Reshaping a minibinder for a DUF3703 domain-containing protein

The target, a DUF3703 domain-containing protein from Gammaproteobacteria: MPSATEQAYSFEIKQAQQARRQQLWPQAWSHLERAHILGQHNFVLHLQSHWLMLKLAADQTNWPEIRGQLLRLLLTPLGHLTGLLPLGNPGSSRYPVMQPLPVPEDLKHLLSGTKDPLQ

The starting binder, 64 residues long: MVERDFERFSERLFRRYYRIIREMFREDFGDEPDPEVGRELEAALAAMDRAFRRFLRRLRRRAR

The two are predicted to dock like this:
Amino acid sequence: MPSATEQAYSFEIKQAQQARRQQLWPQAWSHLERAHILGQHNFVLHLQSHWLMLKLAADQTNWPEIRGQLLRLLLTPLGHLTGLLPLGNPGSSRYPVMQPLPVPEDLKHLLSGTKDPLQ
Amino acid sequence: MVERDFERFSERLFRRYYRIIREMFREDFGDEPDPEVGRELEAALAAMDRAFRRFLRRLRRRAR
């Protein structure tokens, strides 16, 4: 029985994949970043979000982002071991790995069970 | 938490991690020719395995 957060995550993934197929890159990245925020505290979803970011970066032949996502895939298990999972971090390589960021307003109610480092 | 419990948890987490990554790699790249991304992923996984083994060695020394 999927939670509201898991349902929101699945919606963002579906939208990202749809945008990716149409080569609408900014939309695809925005949806994956939202998915990362939603799934960051679930080990499997966290890995999936970075994996899909890796694939999206590969579609664009964006080597800096490819390397950034490979790094983030490596760091994911360490984040879960340590509990260092910065709330609101979008997951793309344009943001520091450990930087918490404001949670988008429409996602805040889905993350009420986790600390918001900016509120 | 006792260091042995944390070490067991860490080992189980990394074993689950490698299984998930291999599954995704096989699904997306195992039969698909995108060798450049595949080589980068294999190199990254090898580097992580080495770093993880170093981390476990440090934990064992501190537990003594």

The site lies on the target's helices and is mostly hydrophobic, including Phe43, Leu47, Trp51, Leu54, Trp63, Leu70, Leu73, Leu74, Pro77, Leu78 and Leu81, with polar residues such as Gln48 and Lys55 among them. Every structure and outcome here is computed, and no binding has been measured. Each trial changes the binder and compares it with the baseline, the best design so far. The first baseline is the starting binder, which has no reliable placement on the target.

Trial 1. What does Phe6Ile do near the start of the binder's first helix? It replaces an aromatic ring, whose contacts are still unknown, with a smaller, branched side chain. Result: predicted binding is essentially unchanged, and the baseline stays. Ile6 makes no consistent contact with the target, which may be why it matters little.

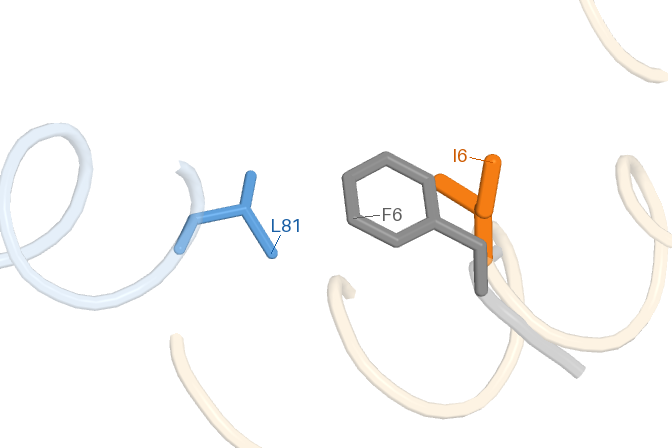
Phe6Ile near target Leu81, with the old side chain in gray, the new one in orange and target residues in blue. Here and below, any dashes link polar atoms that lie close in one sampled model; only those that persist from model to model count as bonds in the text.

Trial 2. How does the same swap fare farther along the first helix, as Phe29Ile? This ring has no established partners either. Result: predicted affinity is lower, and the substitution is dropped. The variant also lacks a dependable pose, so contacts cannot explain the difference.

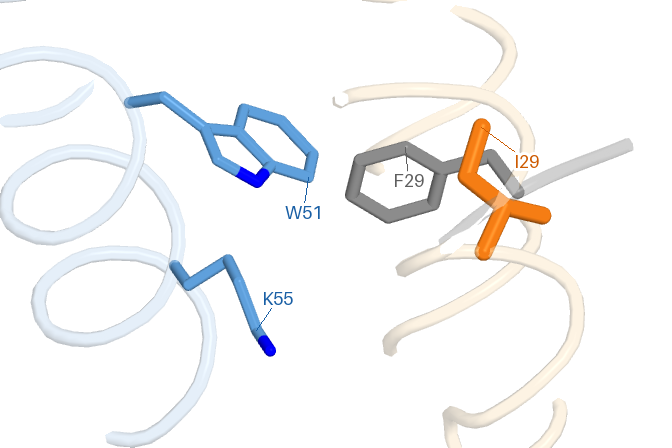
Phe29Ile beside target Trp51 and Lys55.

Trial 3. What happens with Tyr17Val, in the middle of the first helix? A long aromatic side chain, its partners not yet defined, becomes a short aliphatic one. Result: the variant is inferior by the score. Its placement remains uncertain, though valine's short reach and modest helix propensity are possible causes.

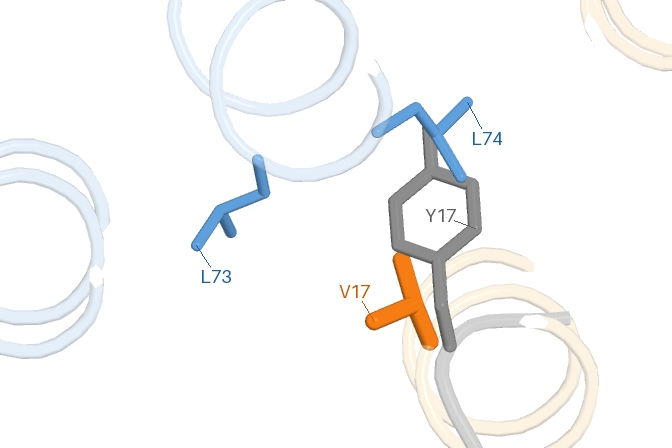
Tyr17Val near target Leu73 and Leu74, with the old binder laid onto the new pose.

Trial 4. What about Met24Val, later in the same helix? The flexible methionine has no contacts that can be assigned yet. Result: predicted binding is weaker, so methionine stays. The complex is still unresolved, and it is only a guess that valine is too short or too stiff here.

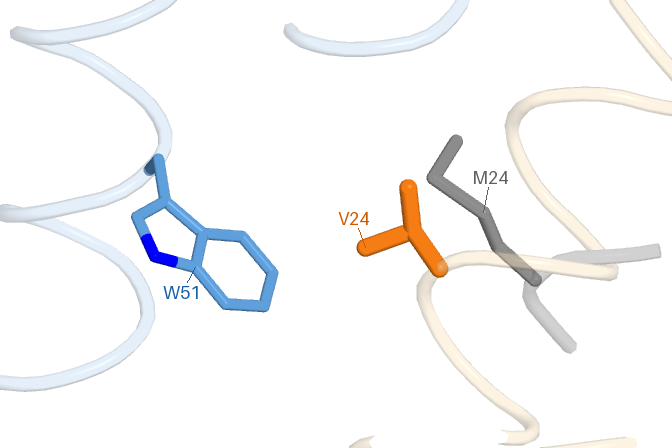
Met24Val near target Trp51, with the old binder laid onto the new pose.

Trial 5. Does Leu41Ile make a difference in the binder's second helix? It moves a branch closer to the backbone, at a position whose contacts are so far undefined. Result: predicted affinity is higher, and this variant becomes the baseline. The binder now takes a definite pose, with Ile41 against target Leu54. The two residues are equal in size and similarly hydrophobic, so shape probably accounts for the gain.

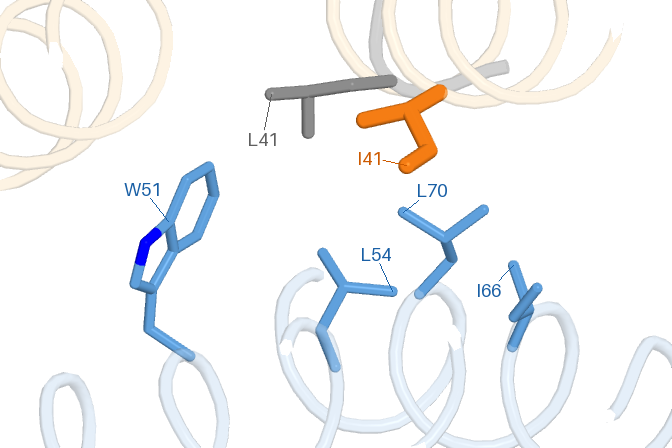
Leu41Ile among target Trp51, Leu54, Ile66 and Leu70.

Trial 6. What does Asp28Tyr do late in the first helix? Asp28 hydrogen-bonds to target Trp51 and rests against target Lys55, forming a salt bridge with it. Result: predicted binding is much weaker, and the variant is discarded. The pose becomes unreliable. Tyrosine cannot pair with lysine's positive charge as aspartate does, and its bulk may also disturb the hydrogen bond.

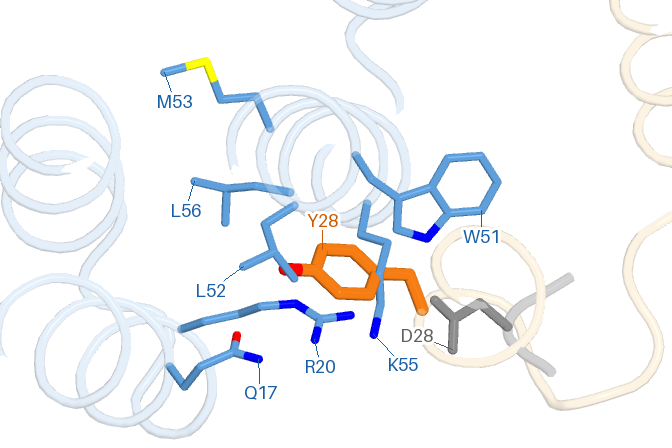
Asp28Tyr with target residues including Trp51 and Lys55, the variant laid onto the earlier design's pose.

Trial 7. How does the first helix respond to Leu13Arg? Leu13 nestles against target Phe43, Pro77 and Leu81. Result: predicted affinity is lower, and the baseline holds. The binder no longer settles in a clear position, probably because arginine brings a charge into a nonpolar patch that leucine fits well.

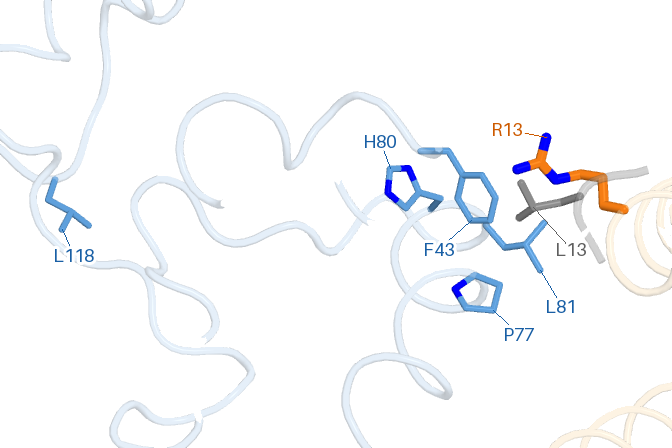
Leu13Arg with target Phe43, Pro77, His80, Leu81 and Leu118.

Trial 8. And what of Leu13Ile? The same leucine, touching target Phe43, Pro77 and Leu81, now gives way to its isomer. Result: this variant is inferior by the score and is set aside. Ile13 reaches the same partners, so the contacts do not explain the loss. Along with the arginine trial, it suggests that leucine's shape or helix preference matters as well as its hydrophobicity.

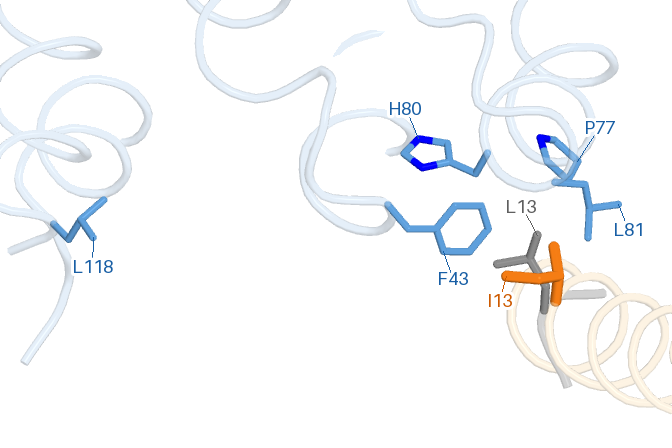
Leu13Ile with target Phe43, Pro77, His80, Leu81 and Leu118.

Trial 9. What does a larger ring do in Phe6Trp? In the current baseline, Phe6 leans on target Leu81. Result: predicted binding is weaker, and phenylalanine is retained. The variant has no trustworthy pose. The smaller isoleucine was neutral in the starting binder, so tryptophan's extra bulk may be the problem.

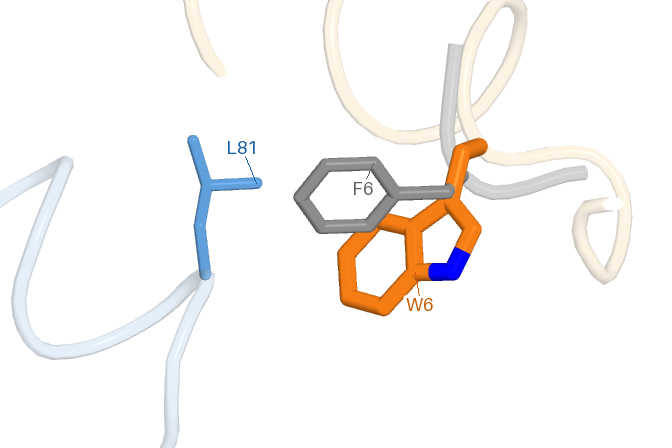
Phe6Trp next to target Leu81.

Trial 10. What follows from Phe14Asn in the first helix? Phe14 covers target Pro77 and Leu81. Result: predicted affinity is far lower, and the substitution is rejected. The binder loses its defined placement. A small polar amide probably leaves those nonpolar residues exposed, and asparagine is also a poor helix former.

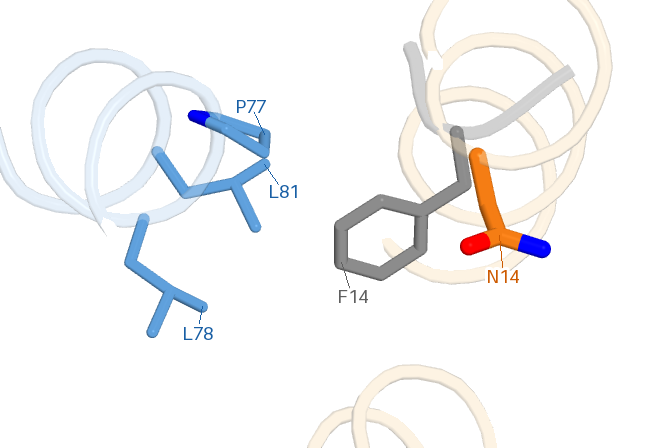
Phe14Asn near target Pro77, Leu78 and Leu81, with the variant laid onto the earlier design's pose.

Trial 11. What is the effect of removing a hydroxyl with Tyr17Phe? Tyr17 touches target Phe43, Leu47, Leu73 and Pro77, and hydrogen-bonds to the backbone of Leu73. Result: predicted binding is stronger, making this the new baseline. Phe17 keeps target Leu47, Leu73 and Pro77 but gives up Phe43 and the hydrogen bond, while binder Phe14 gains target Leu78. Tyrosine's extra length may have kept the helix from seating as well.

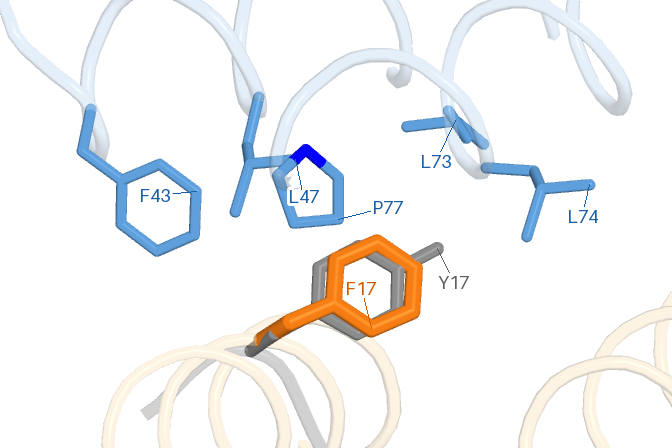
Tyr17Phe among target Phe43, Leu47, Leu73, Leu74 and Pro77.

Trial 12. How does Ile41Lys play out in the second helix? Ile41 sits against target Leu54. Result: the variant is greatly inferior by the score, so isoleucine remains. No convincing pose survives. Burying a charge beside a leucine is costly, and this position, which already distinguished leucine from isoleucine, seems to need a particular nonpolar shape.

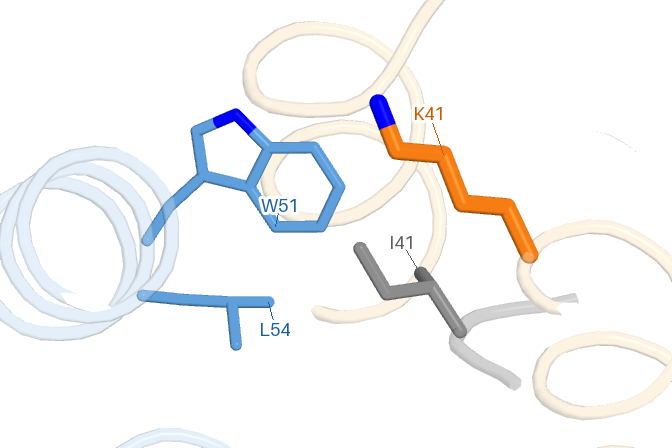
Ile41Lys near target Trp51 and Leu54, with the variant laid onto the earlier design's pose.

Trial 13. What comes of Asp49Val, farther along the second helix? Asp49 has no lasting contact with the target. Result: predicted affinity falls sharply, and the baseline is kept. The pose turns uncertain, which no direct contact explains. The aspartate may support the binder's own fold, perhaps by pairing with nearby arginines.

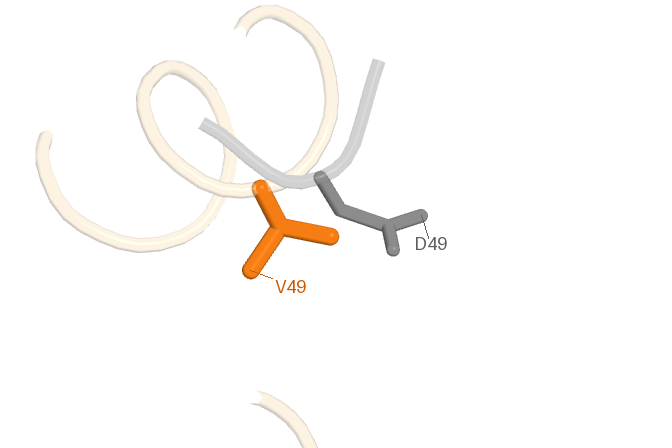
Asp49Val, with no target residue close enough to be drawn.

Trial 14. What do two first-helix substitutions, Phe9Leu + Ile21Leu, do together? Phe9 touches target Leu81, and Ile21 touches target Trp51. Result: the pair is superior by the score, and both enter the baseline. Each leucine keeps its predecessor's partner. Better fit or a more stable helix could be responsible, but neither substitution is tested alone, so neither can take the credit.

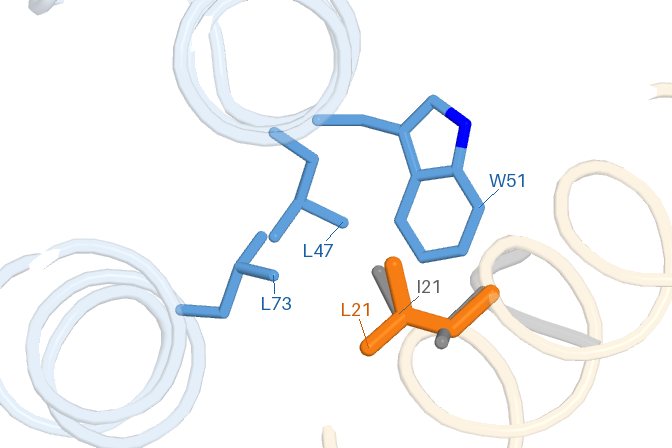
Ile21Leu, one of the two substitutions, with target Leu47, Trp51 and Leu73.

Trial 15. What does Ala44Ile do in the second helix? The methyl group of Ala44 meets target Leu70. Result: predicted binding is far weaker, and alanine stays. The binder can no longer be placed with confidence. The helix probably passes so close to the target here that a larger side chain pushes them apart.

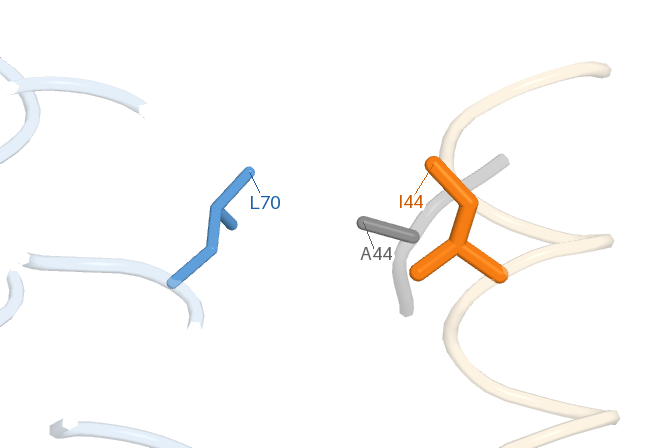
Ala44Ile near target Leu70, with the variant laid onto the earlier design's pose.

Trial 16. How does trading a ring for a flexible chain work out in Phe25Met? Phe25, in the first helix, lies against target Trp51. Result: predicted affinity is much lower, and the variant is not kept. Met25 still reaches target Trp51 and binder Asp28 now leans on it too, but binder Met24 loses target Gln48. These shifts hardly explain so large a drop, though a rigid ring may brace the tryptophan better.

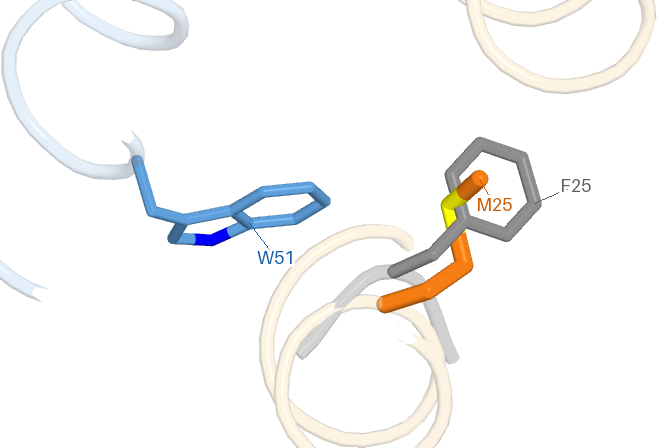
Phe25Met beside target Trp51.

Trial 17. What happens when the ring becomes an amide in Phe17Gln? In this baseline, Phe17 contacts target Phe43, Leu47, Leu73 and Pro77. Result: predicted binding is stronger, and the variant becomes the baseline. Gln17 touches target Phe43, Leu47 and Pro77 and hydrogen-bonds to the backbone of Leu73. Binder Leu21 and Met48 gain target Leu73, and binder Leu45 gains target Trp51. Tyrosine also bonded to that backbone yet lost to phenylalanine, so the bond alone is an unlikely explanation. Glutamine may succeed by being slim enough to let its neighbors close in while reaching farther than valine.

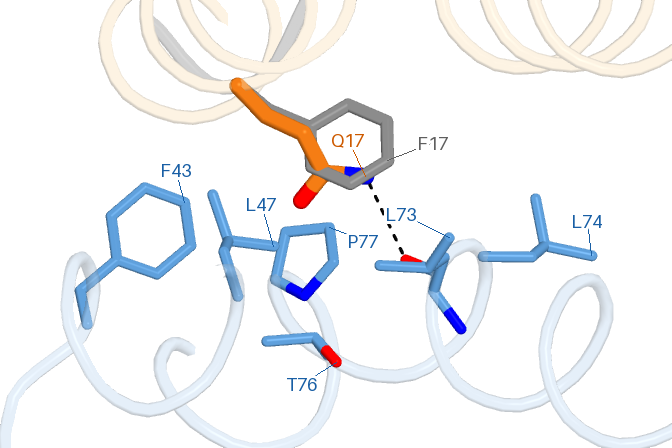
Phe17Gln among target Phe43, Leu47, Leu73, Leu74, Thr76 and Pro77.

The best design overall carries Phe9Leu + Tyr17Gln + Ile21Leu + Leu41Ile. It has a confidently modelled interface and far higher predicted affinity than the start.

Its sequence: MVERDFERLSERLFRRQYRILREMFREDFGDEPDPEVGREIEAALAAMDRAFRRFLRRLRRRAR

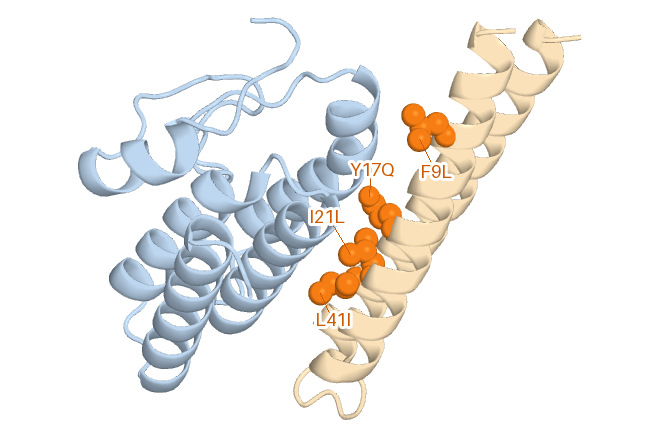
The final complex, with the target in pale blue, the binder in pale orange and side chains that differ from the start as orange spheres.

For this target, the predictions favor two helices presenting closely fitted nonpolar side chains. On the binder's first helix, Leu13 and Phe14 cover the patch around target Pro77 and Leu81, flanked by Phe6 and Leu9. Leu21, Met24, Phe25 and Phe29 gather around target Trp51, with an aromatic ring preferred to methionine at 25. The second helix does best with isoleucine at 41 against target Leu54 and a small residue at 44 against target Leu70. Binder Met48 and Phe52, never varied, extend the interface over target Leu74.

The predictions favor polar groups where they have a partner: glutamine at 17 for the backbone of target Leu73, and aspartate at 28 for target Trp51 and Lys55. They also favor keeping binder Asp49, although it makes no steady contact. They argue against positive charges at 13 and 41, a small polar residue at 14, and added bulk at 6, 28 and 44. Even leucine and isoleucine are not interchangeable in these models, with leucine preferred at 13 and isoleucine at 41.